The binder covered a patch of neighboring strands and loops where tyrosines lay among aspartates, serines and other polar side chains. This surface belonged to VirB7, a putative lipoprotein of a type IV secretion system from Gammaproteobacteria.

Target sequence: MKRIIIALSAILVLSGCASTKSVDVMTTEKIAGPKVIAIAGDRGAWVFEIEKRIKKDGFTIKRAVSQQEVTQVVAPGKTATFNEATARYVLNIQGYAPNNKMQRCYGGGYNFDYIDAELVDLVDNKTVFHYSNSGYSEGCQPMSGTIFGDIANILNQAWK

The starting design was a helical minibinder of 70 residues: SEEEEALENYLKRLENLLRQFERWAKSLSPEERQDYLERMKHLGKRIISKHPQFREEVEELLRKAEKIVQ

Structure prediction before any mutation:
Amino acid sequence: MKRIIIALSAILVLSGCASTKSVDVMTTEKIAGPKVIAIAGDRGAWVFEIEKRIKKDGFTIKRAVSQQEVTQVVAPGKTATFNEATARYVLNIQGYAPNNKMQRCYGGGYNFDYIDAELVDLVDNKTVFHYSNSGYSEGCQPMSGTIFGDIANILNQAWK
Amino acid sequence: SEEEEALENYLKRLENLLRQFERWAKSLSPEERQDYLERMKHLGKRIISKHPQFREEVEELLRKAEKIVQ
């Protein structure tokens, strides 16, 4: 009801007043372990721009193929379940940016209709943070954004 | 909540895409119009998936975009 009213107030002057940037941090404790994550979700070429920045912050990135549990015998008559993935934390990235030259930004960047980055703790089965935004990434002249840097910075801030 | 604010702003983005489409569609080739429509459908699907309560609003915006292509 009130959300419909806000949508109708989209008689927006051409300014960039309608920000889609949202950052939800669901934990107060920083992660104490090694900087190791897996990346999952959409596989657009722009994922490289995020990976590059994450690596500069000292992360090791494992590209998980499957996050399936595996049951193994560890002693006679005993079994244990292990996560096949080698990383406890998964950065799940979902996004869409047009590849069409008419709809893409100038300068080699991207114009996201949406991008979501969610860090999930597979042991505790909970979200650590969720980033959501749209619009121009880095590399979009003349109006470059900060989407890739935002994601990398928020990820880095989740660790000690 | 941050999720509610993001939803509202994504719906505004879809409305802005429609407004731009209405303004510039005649300058686009038929293929370009179809590509633009698919872009709008992709965003609309994401909005509905995350926030089903806006299904009717999204579908109305997409119907208007489909008329532009026809």

Nothing was measured: the structures were computed, and each replacement's effect on binding was also assessed computationally.

On the binder's first helix, Y10 lay against target Y114, and R13 formed a salt bridge with target D113. On the second, R39 also paired with that aspartate, while H42, L43 and R46 gathered around the same target tyrosine. This design was the first baseline.

The first variant, E15Y, replaced a first-helix glutamate with no lasting target contact. It scored far below the baseline, and the binder could not be placed reliably on the target. The contacts did not explain the loss.

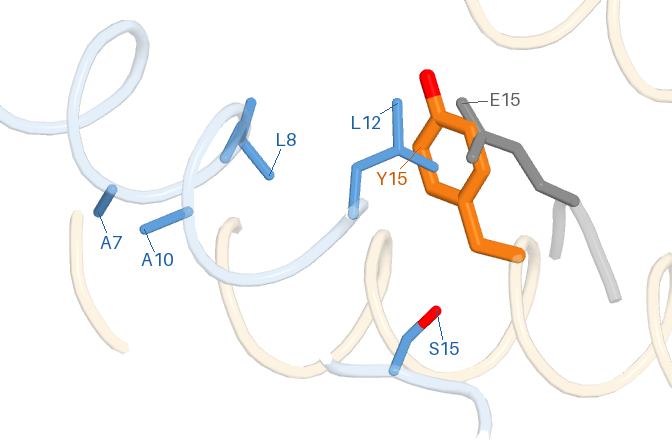
E15Y, with the old side chain in gray, the new one in orange, and target residues including A7, L8 and L12 in blue. The close-ups each come from a single predicted structure, whose polar contacts are dashed; the description keeps to bonds found in a majority of the models.

E2R/E8A reversed a first-helix charge near target D24 and removed another that made no steady contact. Computed binding went down sharply, leaving no dependable complex. Any relief of repulsion from the target aspartate was apparently outweighed.

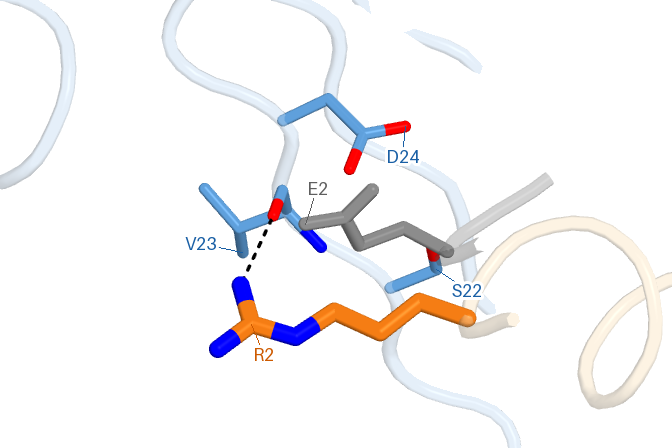
E2R with target S22, V23 and D24.

Y10V/L43M altered both helices. Binder Y10 had hydrogen-bonded to target S132 and the N133 backbone, while binder L43 rested on target D113 and Y114. The calculation strongly disfavored the pair and found no convincing arrangement. Valine lacks tyrosine's reach and hydroxyl, a plausible cause, though the methionine may have contributed.

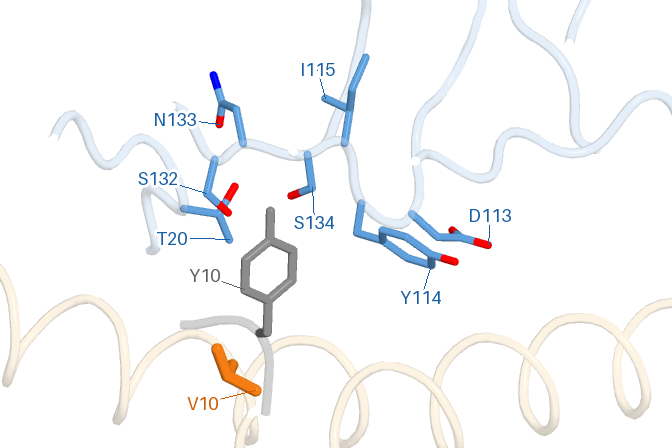
Y10V, overlaid on the earlier pose, with target Y114, S132 and N133.

E2Q/D35R neutralized the glutamate near target D24 and reversed a second-helix charge that had no regular partner. This variant was predicted to bind far worse, and its placement was uncertain. The old contacts offered no clear reason.

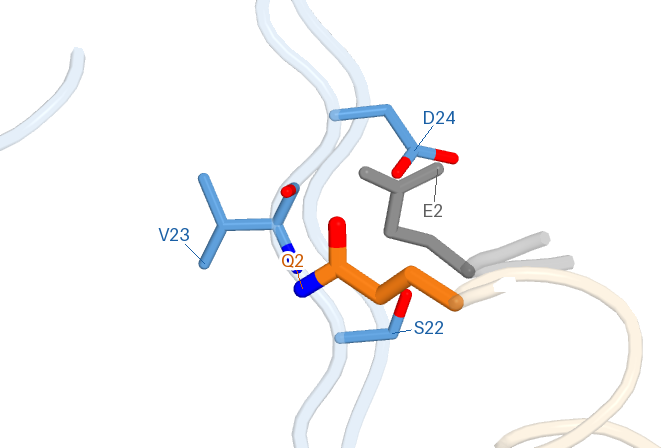
E2Q, overlaid on the earlier pose, with target S22, V23 and D24.

In R13N/H42L, the outgoing arginine had bonded to target N111, D113 and the F112 backbone, and the histidine to target Y114. The replacements were expected to hurt badly, and no reliable complex emerged. Short, neutral asparagine probably could not maintain the arginine's network, and a leucine side chain cannot hydrogen-bond.

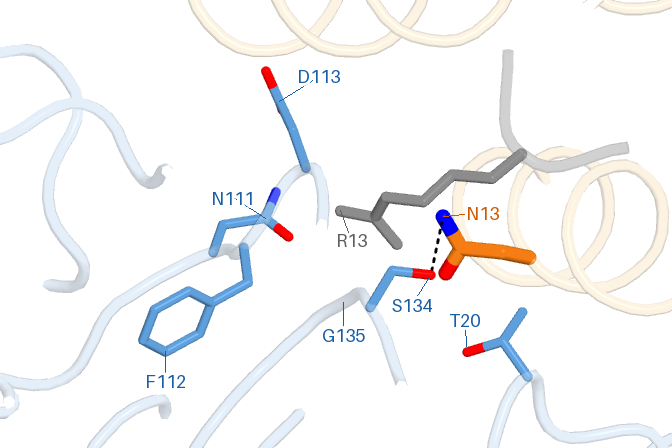
R13N with target N111, F112 and D113.

E3Q/L11P changed a glutamate that grazed target S22 and D24 and a leucine without steady target contact. It scored far below the baseline, with no trustworthy binding geometry. Proline lacks the backbone hydrogen that helices rely on and may have disrupted the first helix.

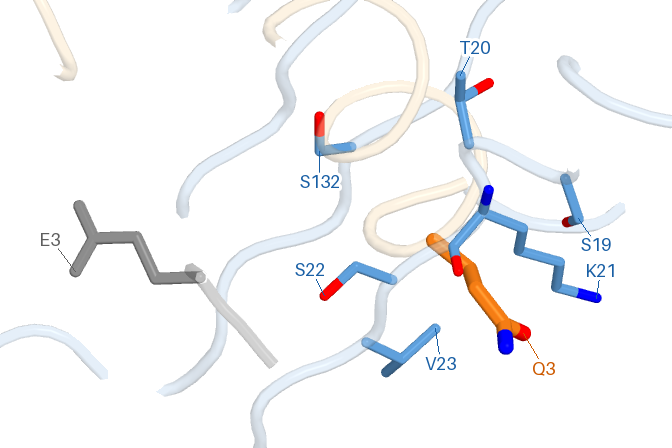
E3Q, overlaid on the earlier pose, with target K21, S22 and V23.

R46H replaced the second-helix arginine that leaned on target Y114 and formed a salt bridge with target D116. Computed binding went up greatly, making this the new baseline. The histidine kept the tyrosine contact, hydrogen-bonded to the aspartate and also met target Q94. The binder shifted: its Y10 gained hydrogen bonds to target D116 and the I115 backbone, and its N9 switched from the backbone of target S19 to that of T20. The compact ring probably let both helices settle more favorably.

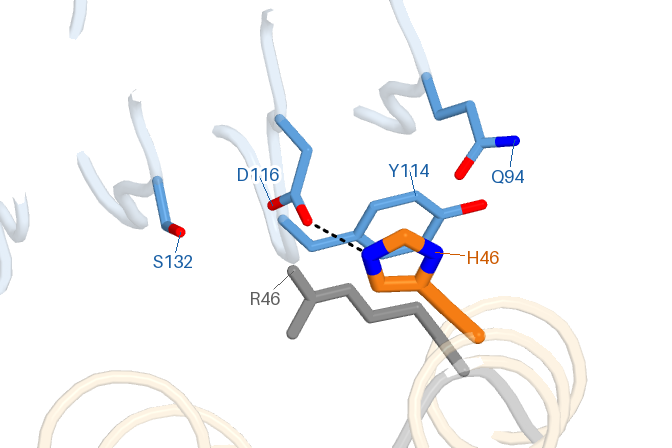
R46H with target Q94, Y114 and D116.

D35Y put an aromatic ring at a second-helix position that had no consistent contact. The variant was predicted to bind much worse. The tyrosine reached target N100 and Q103 and bonded to the N99 backbone, but the binder moved and its L43 lost contact with target D113. The added contacts may have come at the expense of overall fit.

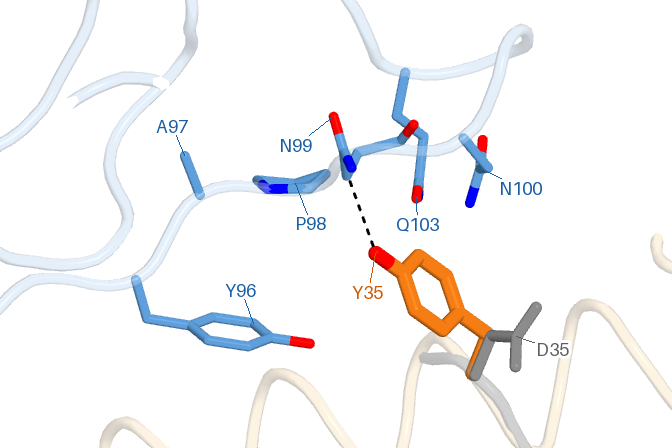
D35Y with target N99, N100 and Q103.

H46I exchanged the histidine touching target Q94, Y114 and D116 for a branched hydrocarbon. Computed binding fell steeply, and the binder's position became unclear. Since arginine had also done worse here, the site seemed to suit a side chain both compact and able to hydrogen-bond.

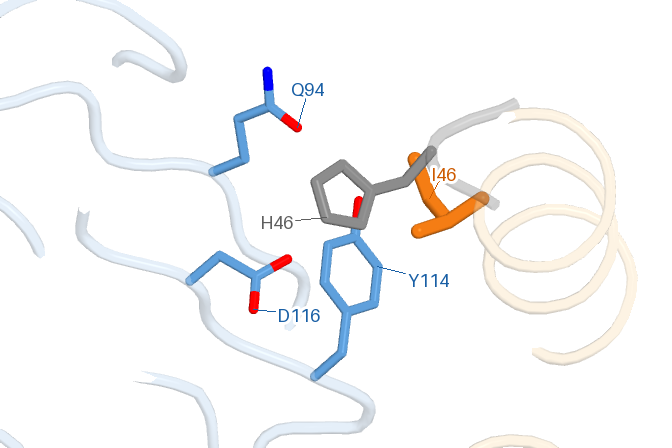
H46I with target Q94, Y114 and D116.

R13P/R39Q removed both arginines paired with target D113, the second of which also lay along target Y96 and P98. The combination was heavily disfavored by the calculation and gave no credible complex. Lost salt bridges and a proline within a helix were both likely liabilities.

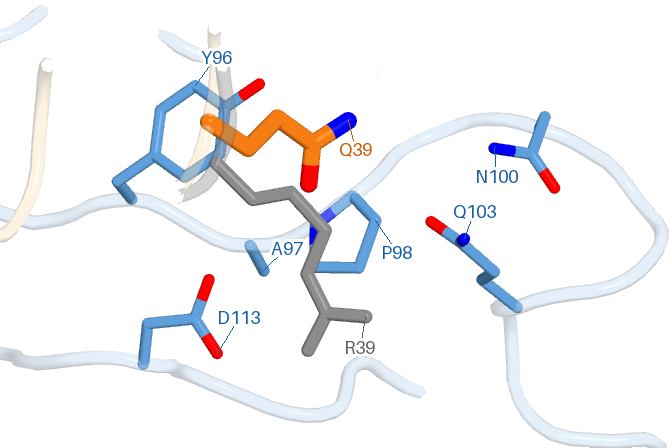
R39Q, overlaid on the earlier pose, with target Y96, P98 and D113.

R13F/E32D replaced the arginine bonded to target N111, F112 and D113 and shortened a second-helix glutamate that brushed target M102. It scored far below the baseline and could not be positioned with confidence. Phenylalanine offers bulk without charge or hydrogen bonds, probably a poor trade at this polar site.

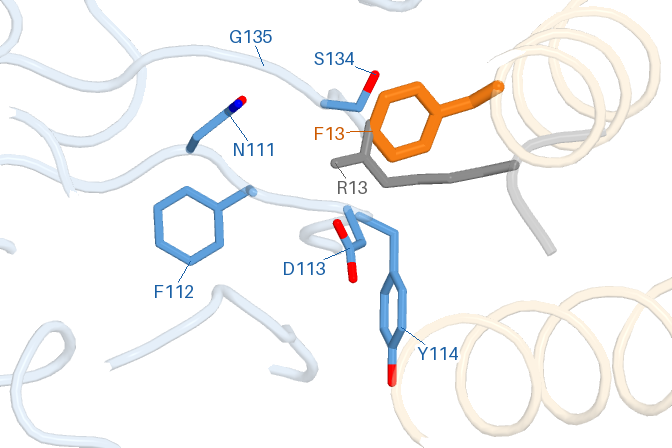
R13F with target N111, F112 and D113.

L17Y enlarged a first-helix residue that only just reached target D113. The replacement was expected to hurt. The tyrosine hydrogen-bonded to that aspartate, but binder R13 lost its hydrogen bonds to target N111 and F112, suggesting that the ring crowded a more useful neighbor.

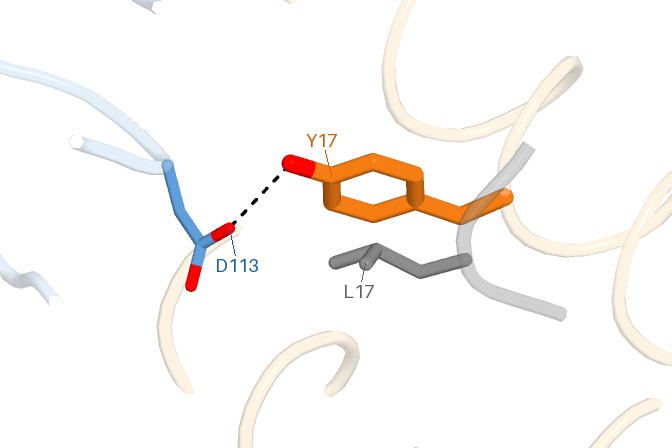
L17Y with target D113.

N9E/R39Q changed the asparagine bonded to the backbone of target T20 and an arginine paired with target D113. Predicted binding dropped a long way, with no dependable arrangement. Both replacements made the binder more negative, which may have suited this aspartate-bearing surface poorly.

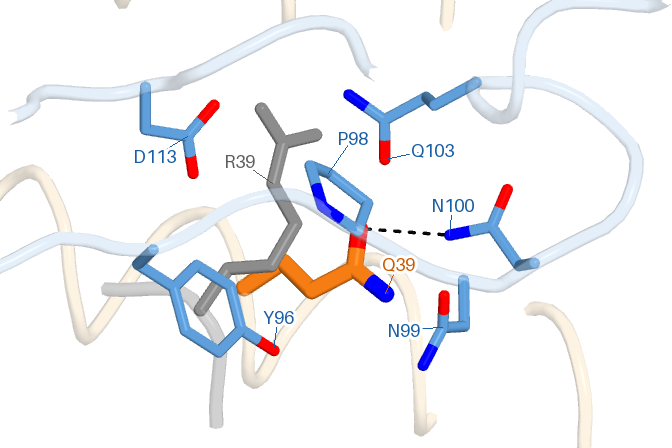
R39Q with target Y96, P98 and D113.

E2D/E5K altered the start of the first helix. In the baseline, binder E2 hydrogen-bonded to target S22 and sat against the like-charged D24, while binder E5 had no steady partner. The pair scored above the baseline and was carried forward. The aspartate kept a backbone hydrogen bond to target S22 and touched V23, and the lysine bonded to the backbone of target K21. That extra tether may have helped, although neither replacement was tested alone.

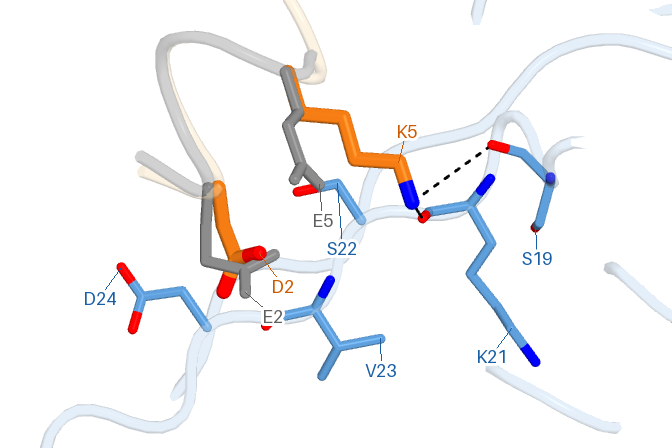
E2D/E5K with target K21, S22, V23 and D24.

A6M/L17E changed two lightly engaged first-helix residues, the alanine near target S22 and S132 and the leucine near target D113. The calculation strongly disfavored it and left the binding geometry unresolved. Methionine may have lacked room, and glutamate may have repelled the aspartate.

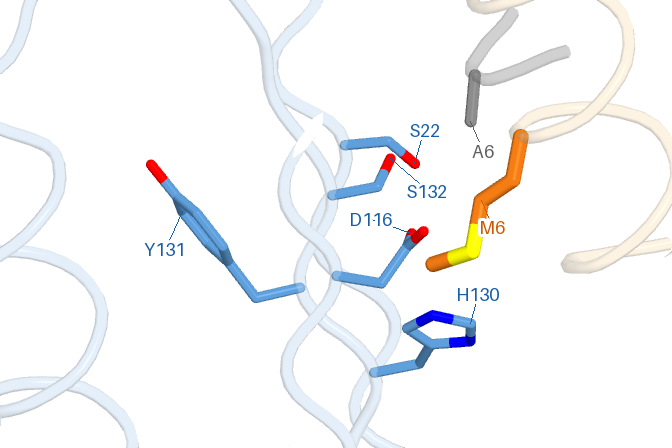
A6M with target S22, D116 and S132.

D35Y was tried again on the current baseline, where the aspartate lightly touched target Q103. Computed binding went down. The ring rested against target N100, a contact that did not by itself account for the decline.

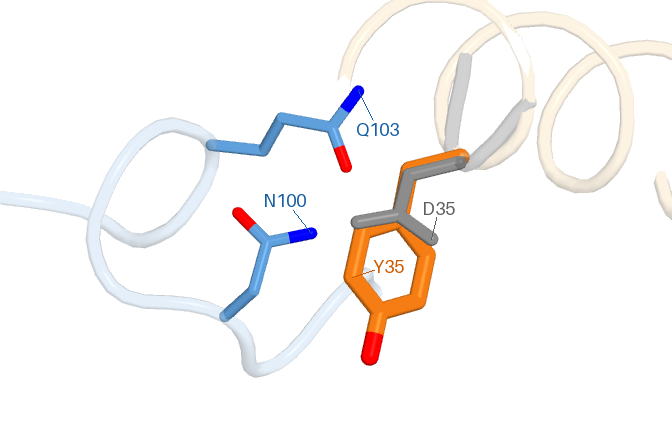
D35Y with target N100 and Q103, the old binder overlaid on the new pose.

N9L/E32F put hydrophobic side chains in place of the asparagine bonded to target T20 and the glutamate now lying against target M102. The variant was predicted to bind worse. Leucine touched target T20, S132 and N133 but gave up the hydrogen bond, and phenylalanine stayed on target M102. Binder K50 gained a bond to target Q94, while binder D2 lost its bond to target S22. The added hydrophobic surface apparently did not repay the lost polar contacts.

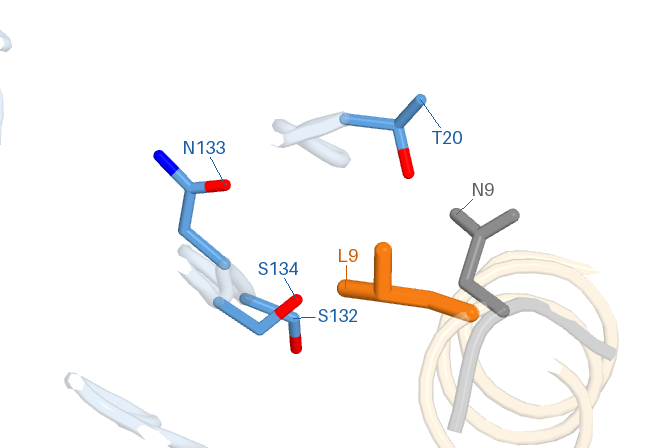
N9L with target T20, S132 and N133, the old binder overlaid on the new pose.

D2S/L17I removed the negative charge beside target D24 and reshaped the leucine at the edge of target D113. The calculation favored this variant, which became the baseline. Serine kept the backbone bond to target S22 and hydrogen-bonded to D24, plausibly turning repulsion into attraction, while isoleucine remained a marginal contact. Elsewhere, binder L28 met target M102 and binder D35 bonded to target N100. The two replacements' contributions could not be separated.

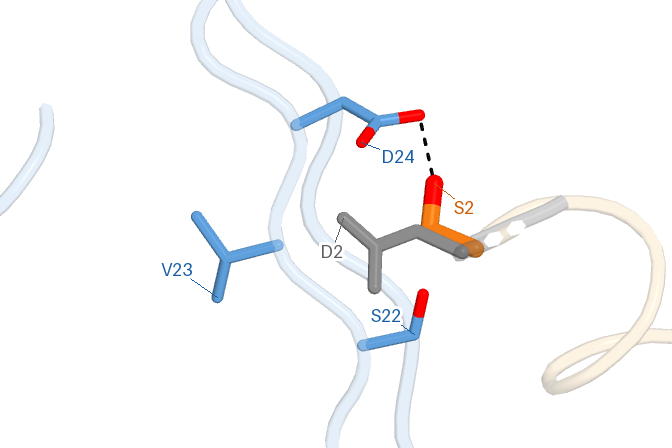
D2S with target S22, V23 and D24.

The best design overall carried E2S/E5K/L17I/R46H and was predicted to bind far better than the start, in a confidently modelled complex: SSEEKALENYLKRLENILRQFERWAKSLSPEERQDYLERMKHLGKHIISKHPQFREEVEELLRKAEKIVQ

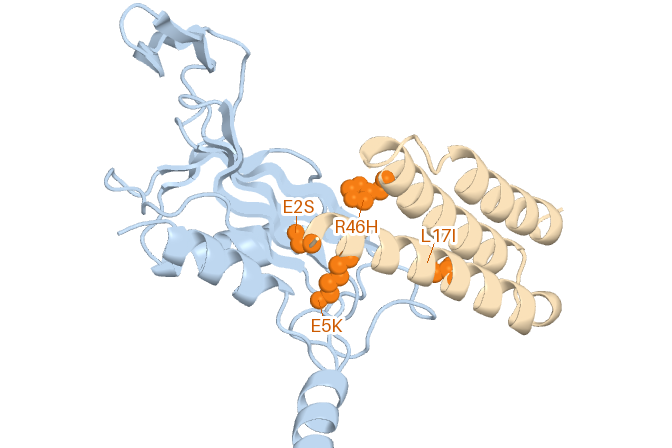
The final complex, with the target pale blue, the binder pale orange, and side chains that differ from the start as orange spheres.

The predictions favored a binder organized around target D113, Y114 and D116. On the binder, this meant arginines at 13 and 39 for salt bridges, tyrosine at 10 for ring contact and hydrogen bonds, and H42 and L43 against the target's tyrosines, although these positions were only changed in pairs. The clearest single preference was for a compact, hydrogen-bonding histidine at binder position 46. At the edge, the favored combinations placed a small neutral hydroxyl at binder position 2 beside target D24, and a lysine at 5 within reach of the target backbone. The calculations disfavored tyrosine at binder positions 15, 17 and 35, along with variants that put proline in the first helix or traded hydrogen-bonding interface residues for hydrophobic ones.